The starting design is a 70-residue minibinder that rests its first and third helices against a putative pre-16S rRNA nuclease from Synergistota.

Target sequence: MPRIICLDVGTVRIGVAVSDPLGMFAQGIAVWKAEGPWMDELERAFERYDTGCLLVGLPIREDGTIGPSAQRVQDVVKAIQRRFPMITVKYWDERYSTCTATGYLLEGNVSRRKRKQSVDKIAAAVILQSYMDAKGADRF

Starting binder: LRPTFIYLVRRYIANLGALNISQETYDEAYNYGMRTIAKLENSDDIDEQFRYIFDAQEYFYKFLEEVAAQ

Predicted complex (target, then binder):
Amino acid sequence: MPRIICLDVGTVRIGVAVSDPLGMFAQGIAVWKAEGPWMDELERAFERYDTGCLLVGLPIREDGTIGPSAQRVQDVVKAIQRRFPMITVKYWDERYSTCTATGYLLEGNVSRRKRKQSVDKIAAAVILQSYMDAKGADRF
Amino acid sequence: LRPTFIYLVRRYIANLGALNISQETYDEAYNYGMRTIAKLENSDDIDEQFRYIFDAQEYFYKFLEEVAAQ
Repeated sequence: MPRIICLDVGTVRIGVAVSDPLGMFAQGIAVWKAEGPWMDELERAFERYDTGCLLVGLPIREDGTIGPSAQRVQDVVKAIQRRFPMITVKYWDERYSTCTATGYLLEGNVSRRKRKQSVDKIAAAVILQSYMDAKGADRF
Repeated sequence: LRPTFIYLVRRYIANLGALNISQETYDEAYNYGMRTIAKLENSDDIDEQFRYIFDAQEYFYKFLEEVAAQ
């Protein structure tokens, strides 16, 4: 079963998760700086996990419309596809994963920088886990 | 934060039932997951909670690596 790399693309940080070899568990593995060489880090992740399957969280507005945040994420994905033209990209609407989980991450007492990076890893894992649980047999 | 961590561990436990593994192997992973939930429920220290969830992710990842290698 192909591994899935999942990105939670923020303006400052990019949270990263990966699926296990059996596609059952999402694990947060990294946080990359949006201003850093995250594209090189992504290339290394594709190589490490021998995959071209990329899931990207899409922050669609609660009314179902594409706002500035979602458009920015789509623009980032276009840049990824230019760098890696043979990958398969899918979006996961963060509203499917946002019921309790993401909301609690935002409400927590997470003021320290190290804690914020840990939050980003978990957020990426929640997105990927939600996708895998919902898609079962209908995967990449 | 704590409910989110417990959500993930519950999903890991729920997915064990789809694996072709012995009852003994299932019980070991199930009990690990349940102990992790108990630790999370009894912790008021966010740094401990992060440690518990990351340890659990590493445990289940390695567990599935071993299952997949069979």

Helix 1 runs from the target's Ala101 and Leu105, past Gln129 and Asp133, to a loop carrying Met24 and Phe25. Helix 3 starts at the target's Arg115, crosses Ile122 and the strand at Gln27 and Gly28, and ends on that same loop. All structures and binding effects here are computed, and none has been checked by experiment.

## Mutant 1: Y61D

Binder Tyr61, on helix 3, hydrogen-bonds to target Arg3 and lies against Asp20 and Gln27. With aspartate the design ranks about the same, so the start remains the running best. A salt bridge to Arg3 may offset the lost ring contacts.

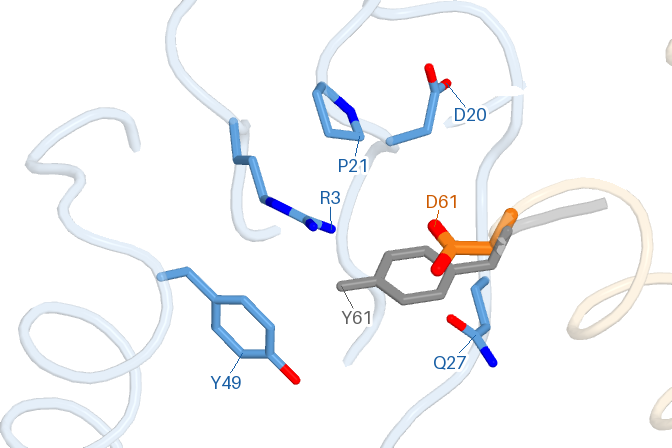
Y61D near target Arg3, Asp20 and Gln27, with the old side chain gray, the new one orange and target residues blue. Throughout, dashed lines are the polar contacts of just the one model drawn; some don't hold up in repeat predictions, and the text doesn't count them.

## Mutant 2: A18K and Y61Q

Binder Ala18, on helix 1, only grazes target Met24, and here it changes together with Tyr61. The pair comes out far ahead in the prediction and becomes the running best. Lys18 reaches Met24, Gln61 stays against target Asp20 and Gln27, and binder Glu65 gains a salt bridge to target Arg3. Either change, or both, could be responsible.

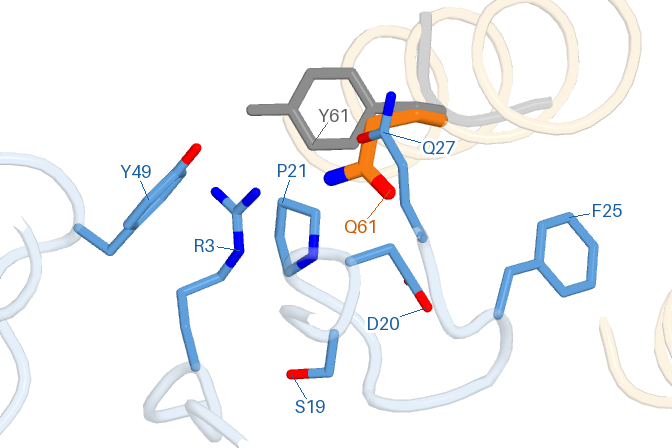
Y61Q beside target Arg3, Asp20 and Gln27.

## Mutant 3: T4I

In the running best, Thr4 near the start of helix 1 touches target Cys99. Isoleucine makes no real difference to the ranking and is not kept. It meets target Thr102 instead, apparently an even trade.

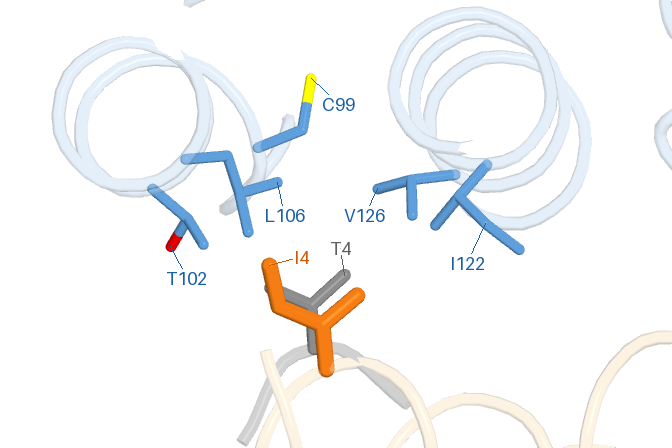
T4I near target Cys99 and Thr102.

## Mutant 4: F54Q

Binder Phe54, on helix 3, covers target Ser118, Lys121 and Ile122. Glutamine brings a large predicted loss. It retains only Ser118, through a hydrogen bond, and binder Gln57 loses its bond to the target's Gly28 backbone. A polar amide probably cannot replace a broad nonpolar ring here.

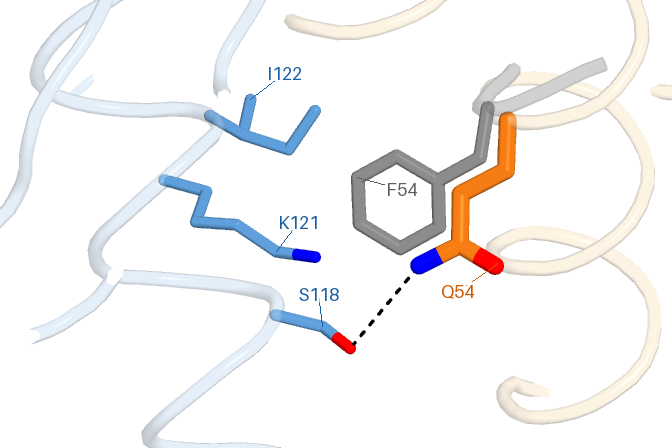
F54Q facing target Ser118, Lys121 and Ile122.

## Mutant 5: N15V

Asn15, on binder helix 1, touches target Met24 and Phe25 and hydrogen-bonds to Asp133 and the Met24 backbone. The valine mutant ranks far lower. It still touches both loop residues, but its side chain cannot form hydrogen bonds, which suggests that those bonds are the asparagine's main contribution.

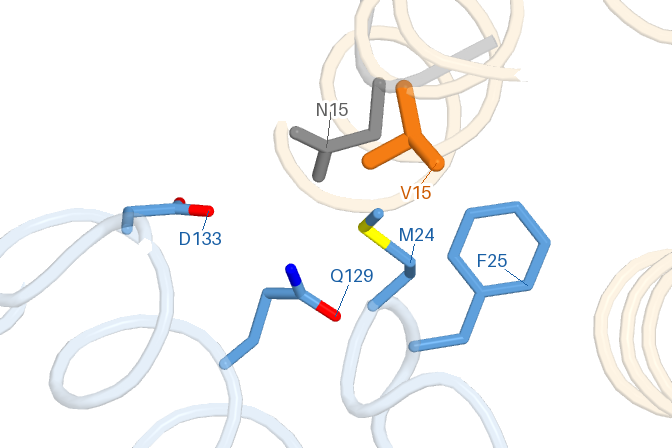
N15V among target Met24, Phe25 and Asp133.

## Mutant 6: Q57Y

Binder Gln57, midway along helix 3, lies against target Gln27 and bonds to the Gly28 backbone. Tyrosine comes out far behind in the prediction. The backbone bond disappears, and binder Phe54 loses touch with target Lys121 and Ile122. The ring probably fits poorly against the strand and unsettles its neighbors.

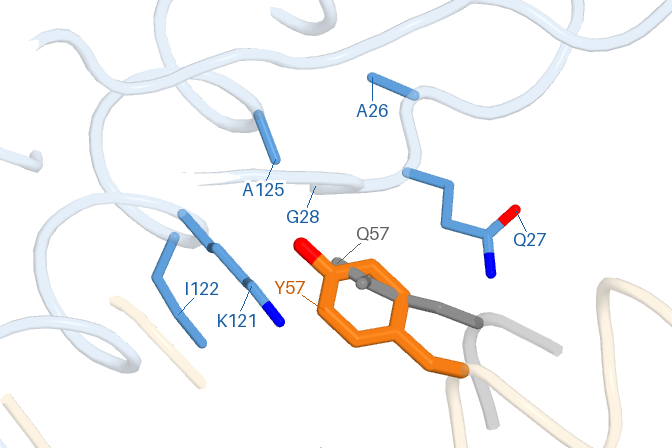
Q57Y beside target Gln27, Gly28, Lys121 and Ile122.

## Mutant 7: F5S

Phe5, on binder helix 1, leans on target Ile122. Serine gives a predicted loss. It hardly reaches Ile122, and binder Ile53 loses that contact too. Although binder Phe50 picks it up, the nonpolar cover over Ile122 is likely poorer.

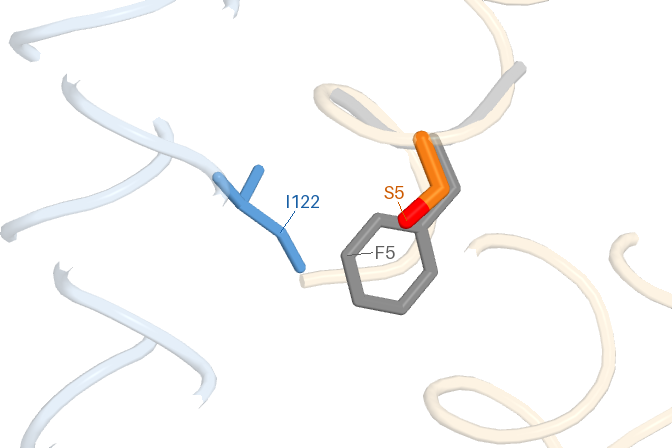
F5S next to target Ile122.

## Mutant 8: I46Y

Binder Ile46 sits at the start of helix 3, against target Arg115. With tyrosine the design ranks lower. The ring keeps Arg115 and adds target Gly108 and Asn109, so the contacts do not explain the loss.

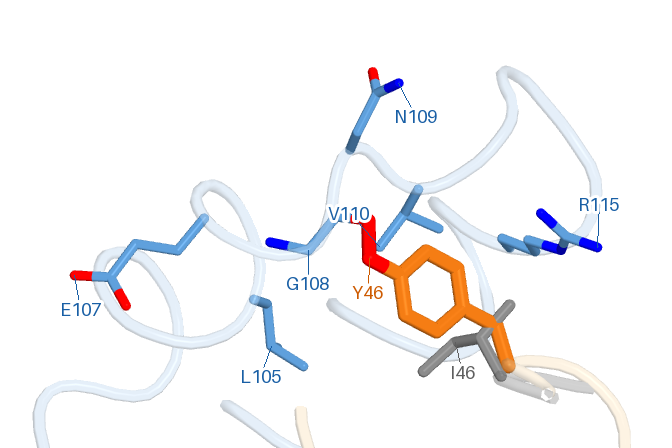
I46Y near target Gly108, Asn109 and Arg115.

## Mutant 9: F60V

Phe60, on binder helix 3, rests against target Phe25. Valine yields a predicted gain and joins the running best. It still touches Phe25, as binder Gln57 now does, and binder Tyr7 bonds to target Asp133, though some other helix 1 contacts go. The smaller side chain may let the helices settle more comfortably.

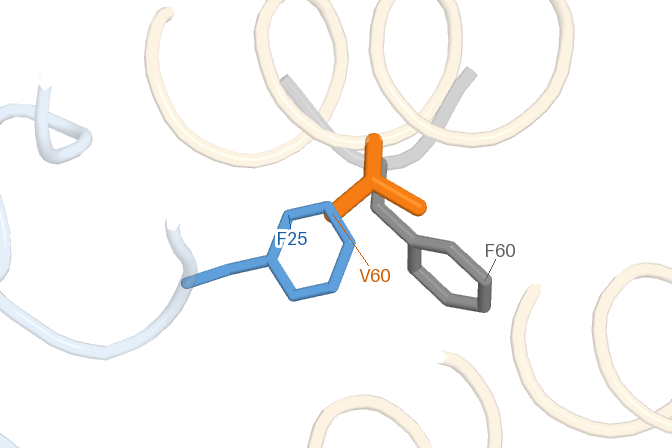
F60V against target Phe25.

## Mutant 10: D47E and F54T

On helix 3, binder Asp47 forms a salt bridge with target Arg115, while Phe54 covers the target's Ile122 patch. This mutant comes out behind in the prediction. Neither new residue holds a steady contact with the target. Losing the ring probably hurts, as with F54Q, but the share due to D47E is unknown.

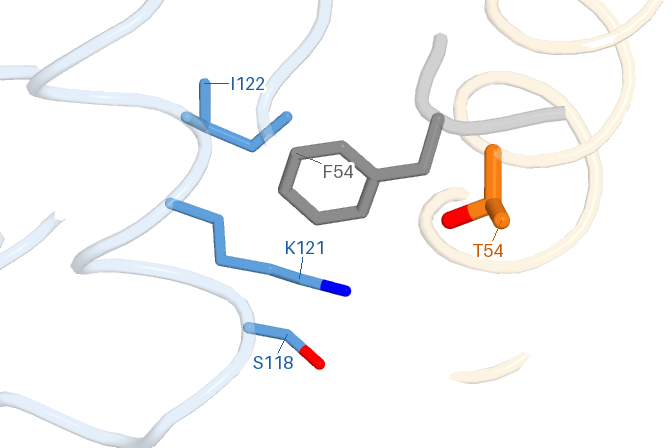
F54T facing target Ser118, Lys121 and Ile122.

## Mutant 11: Q61T

Binder Gln61 now hydrogen-bonds to target Arg3 and the backbones of Val18 and Phe25, while touching Asp20 and Gln27. Threonine ranks about level, so glutamine stays. Thr61 touches and bonds to Gln27 alone, suggesting that the wider network is not essential.

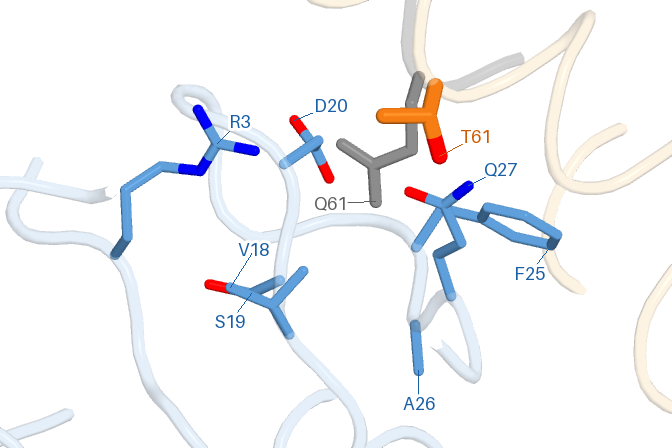
Q61T among target Arg3, Val18, Phe25 and Gln27.

## Mutant 12: Y7I

Tyr7, on binder helix 1, contacts target Thr98 and Gln129 and hydrogen-bonds to Asp133. The result with isoleucine is a predicted loss. It finds no lasting partner, and binder Leu8, Arg11 and Asn15 also shed contacts. Tyrosine's reach may help seat this stretch of helix.

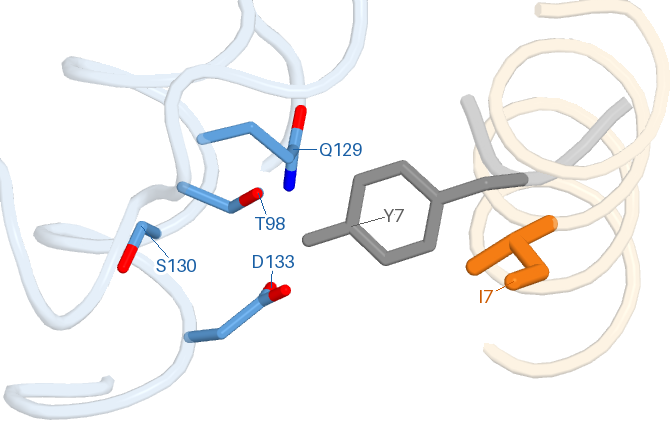
Y7I near target Thr98, Gln129 and Asp133.

## Mutant 13: F50Y and V60I

On helix 3, binder Phe50 touches target Ser118, Val119 and Ile122, and binder Val60 touches target Phe25. The double mutant ranks lower. Ile60 keeps Phe25, but Tyr50 keeps only Ser118, and the binder shifts so that Ile46 and Asp47 release target Arg115. The added hydroxyl may suit this site poorly, though neither change is tested alone.

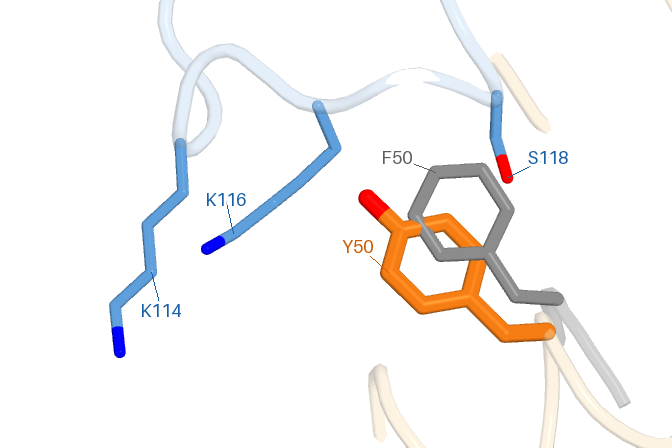
F50Y near target Lys114, Lys116 and Ser118, with the old binder laid onto the new pose.

## Mutant 14: L64G

Binder Leu64, late in helix 3, contacts target Asp20. Glycine comes out ahead in the prediction and is carried forward. It merely brushes the target loop, but binder Thr4 and Tyr12 regain hydrogen bonds to the backbones of target Ala101 and Ala26, while Tyr7 and Phe50 on the binder give up some contacts. Removing bulk may improve the overall seating.

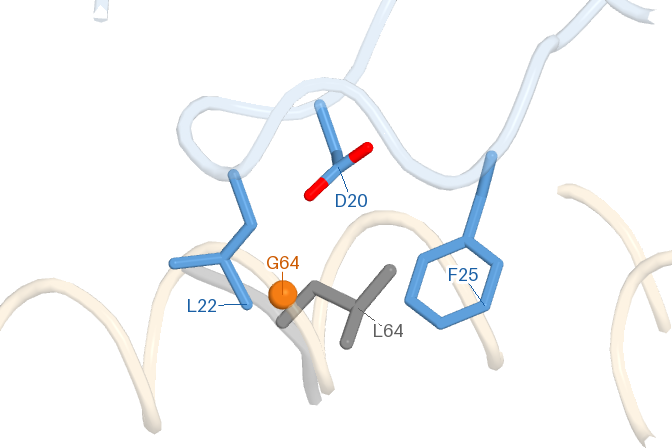
L64G beside target Asp20, Leu22 and Phe25.

## Mutant 15: E58N

Glu58, on binder helix 3, makes only glancing contact with target Gln27. The prediction is essentially unchanged with asparagine, and the running best stands. Asn58 hydrogen-bonds to Gln27, perhaps gaining little over the bonds both could make with water.

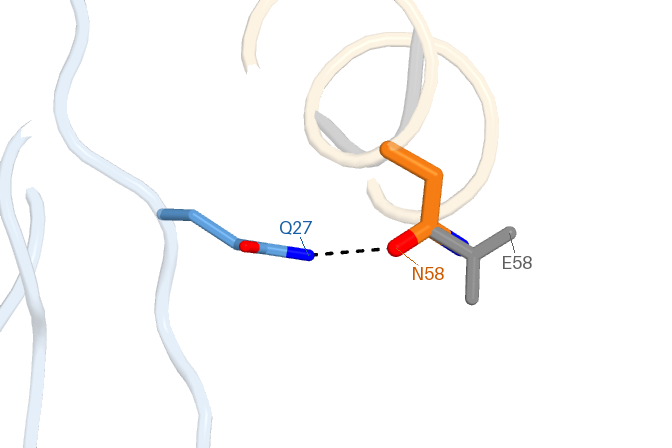
E58N next to target Gln27.

## Mutant 16: R11Y and Q61F

Binder Arg11, on helix 1, touches target Gln129 and forms a salt bridge with Asp133, while binder Gln61 bonds to target Arg3 and nearby backbone. Changing both brings a large predicted loss. The binder cannot be placed reliably, so its new contacts are unknown. Lost polar pairing is a plausible cause, but neither change can be singled out.

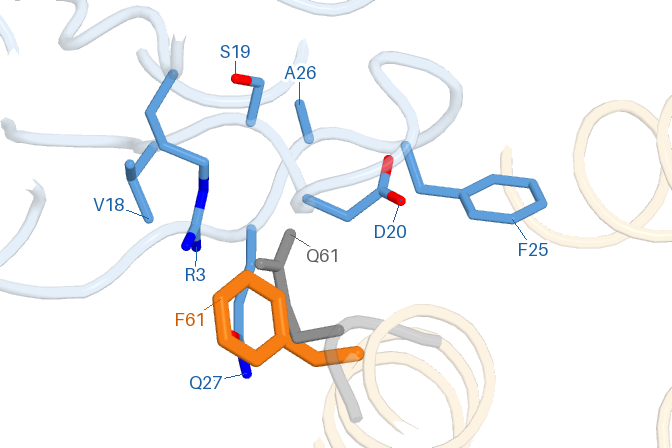
Q61F with target Arg3, Asp20 and Gln27.

## Mutant 17: L8M and Q57H

Binder Leu8, on helix 1, lies against target Val126 and Gln129, and binder Gln57 holds the target's Gly28 backbone. This mutant ranks far lower. Met8 meets target Ala125 instead, His57 touches target Phe25 and Gln27 without the backbone bond, and the binder's N-terminus loses contacts. The missing bond echoes Q57Y, although L8M may also contribute.

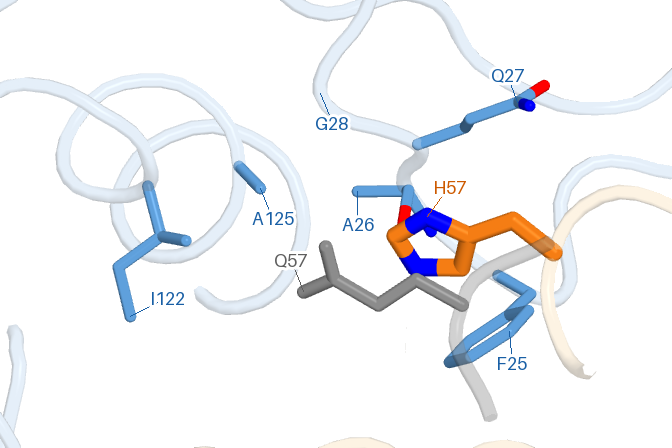
Q57H beside target Phe25, Gln27 and Gly28.

## The design and its target

The best design overall is mutant 14, which carries A18K, F60V, Y61Q and L64G and comes out far ahead of the start, with a confidently predicted interface.

Final binder: LRPTFIYLVRRYIANLGKLNISQETYDEAYNYGMRTIAKLENSDDIDEQFRYIFDAQEYVQKFGEEVAAQ

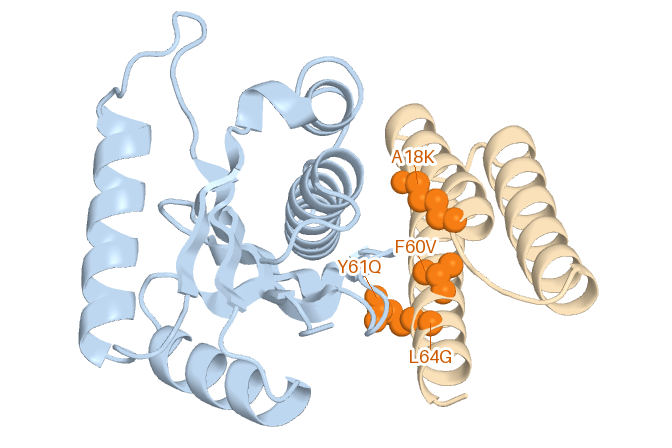
The final complex, with the target pale blue, the binder pale orange and side chains that differ from the start as orange spheres.

The predictions favor large nonpolar side chains around the target's Ile122, especially binder Phe5 and Phe54. They also favor amides that reach the target's backbone, with binder Asn15 bonding to Met24 and Gln57 to Gly28. Tyrosine is preferred to isoleucine at binder position 7, and the reverse holds at 46. Binder Leu8, Arg11, Asp47 and Phe50 look worth keeping, though they are only tested in paired changes.

Near the target's loop from Asp20 to Phe25, the predictions favor less bulk on helix 3, with valine at 60 and glycine at 64. Binder Lys18 and Gln61 are favored as a pair, and threonine serves about as well at 61. The things to avoid are polar replacements for the rings over target Ile122, aromatics at binder position 57, and trading a hydrogen bond to the backbone for nonpolar contact alone at position 15.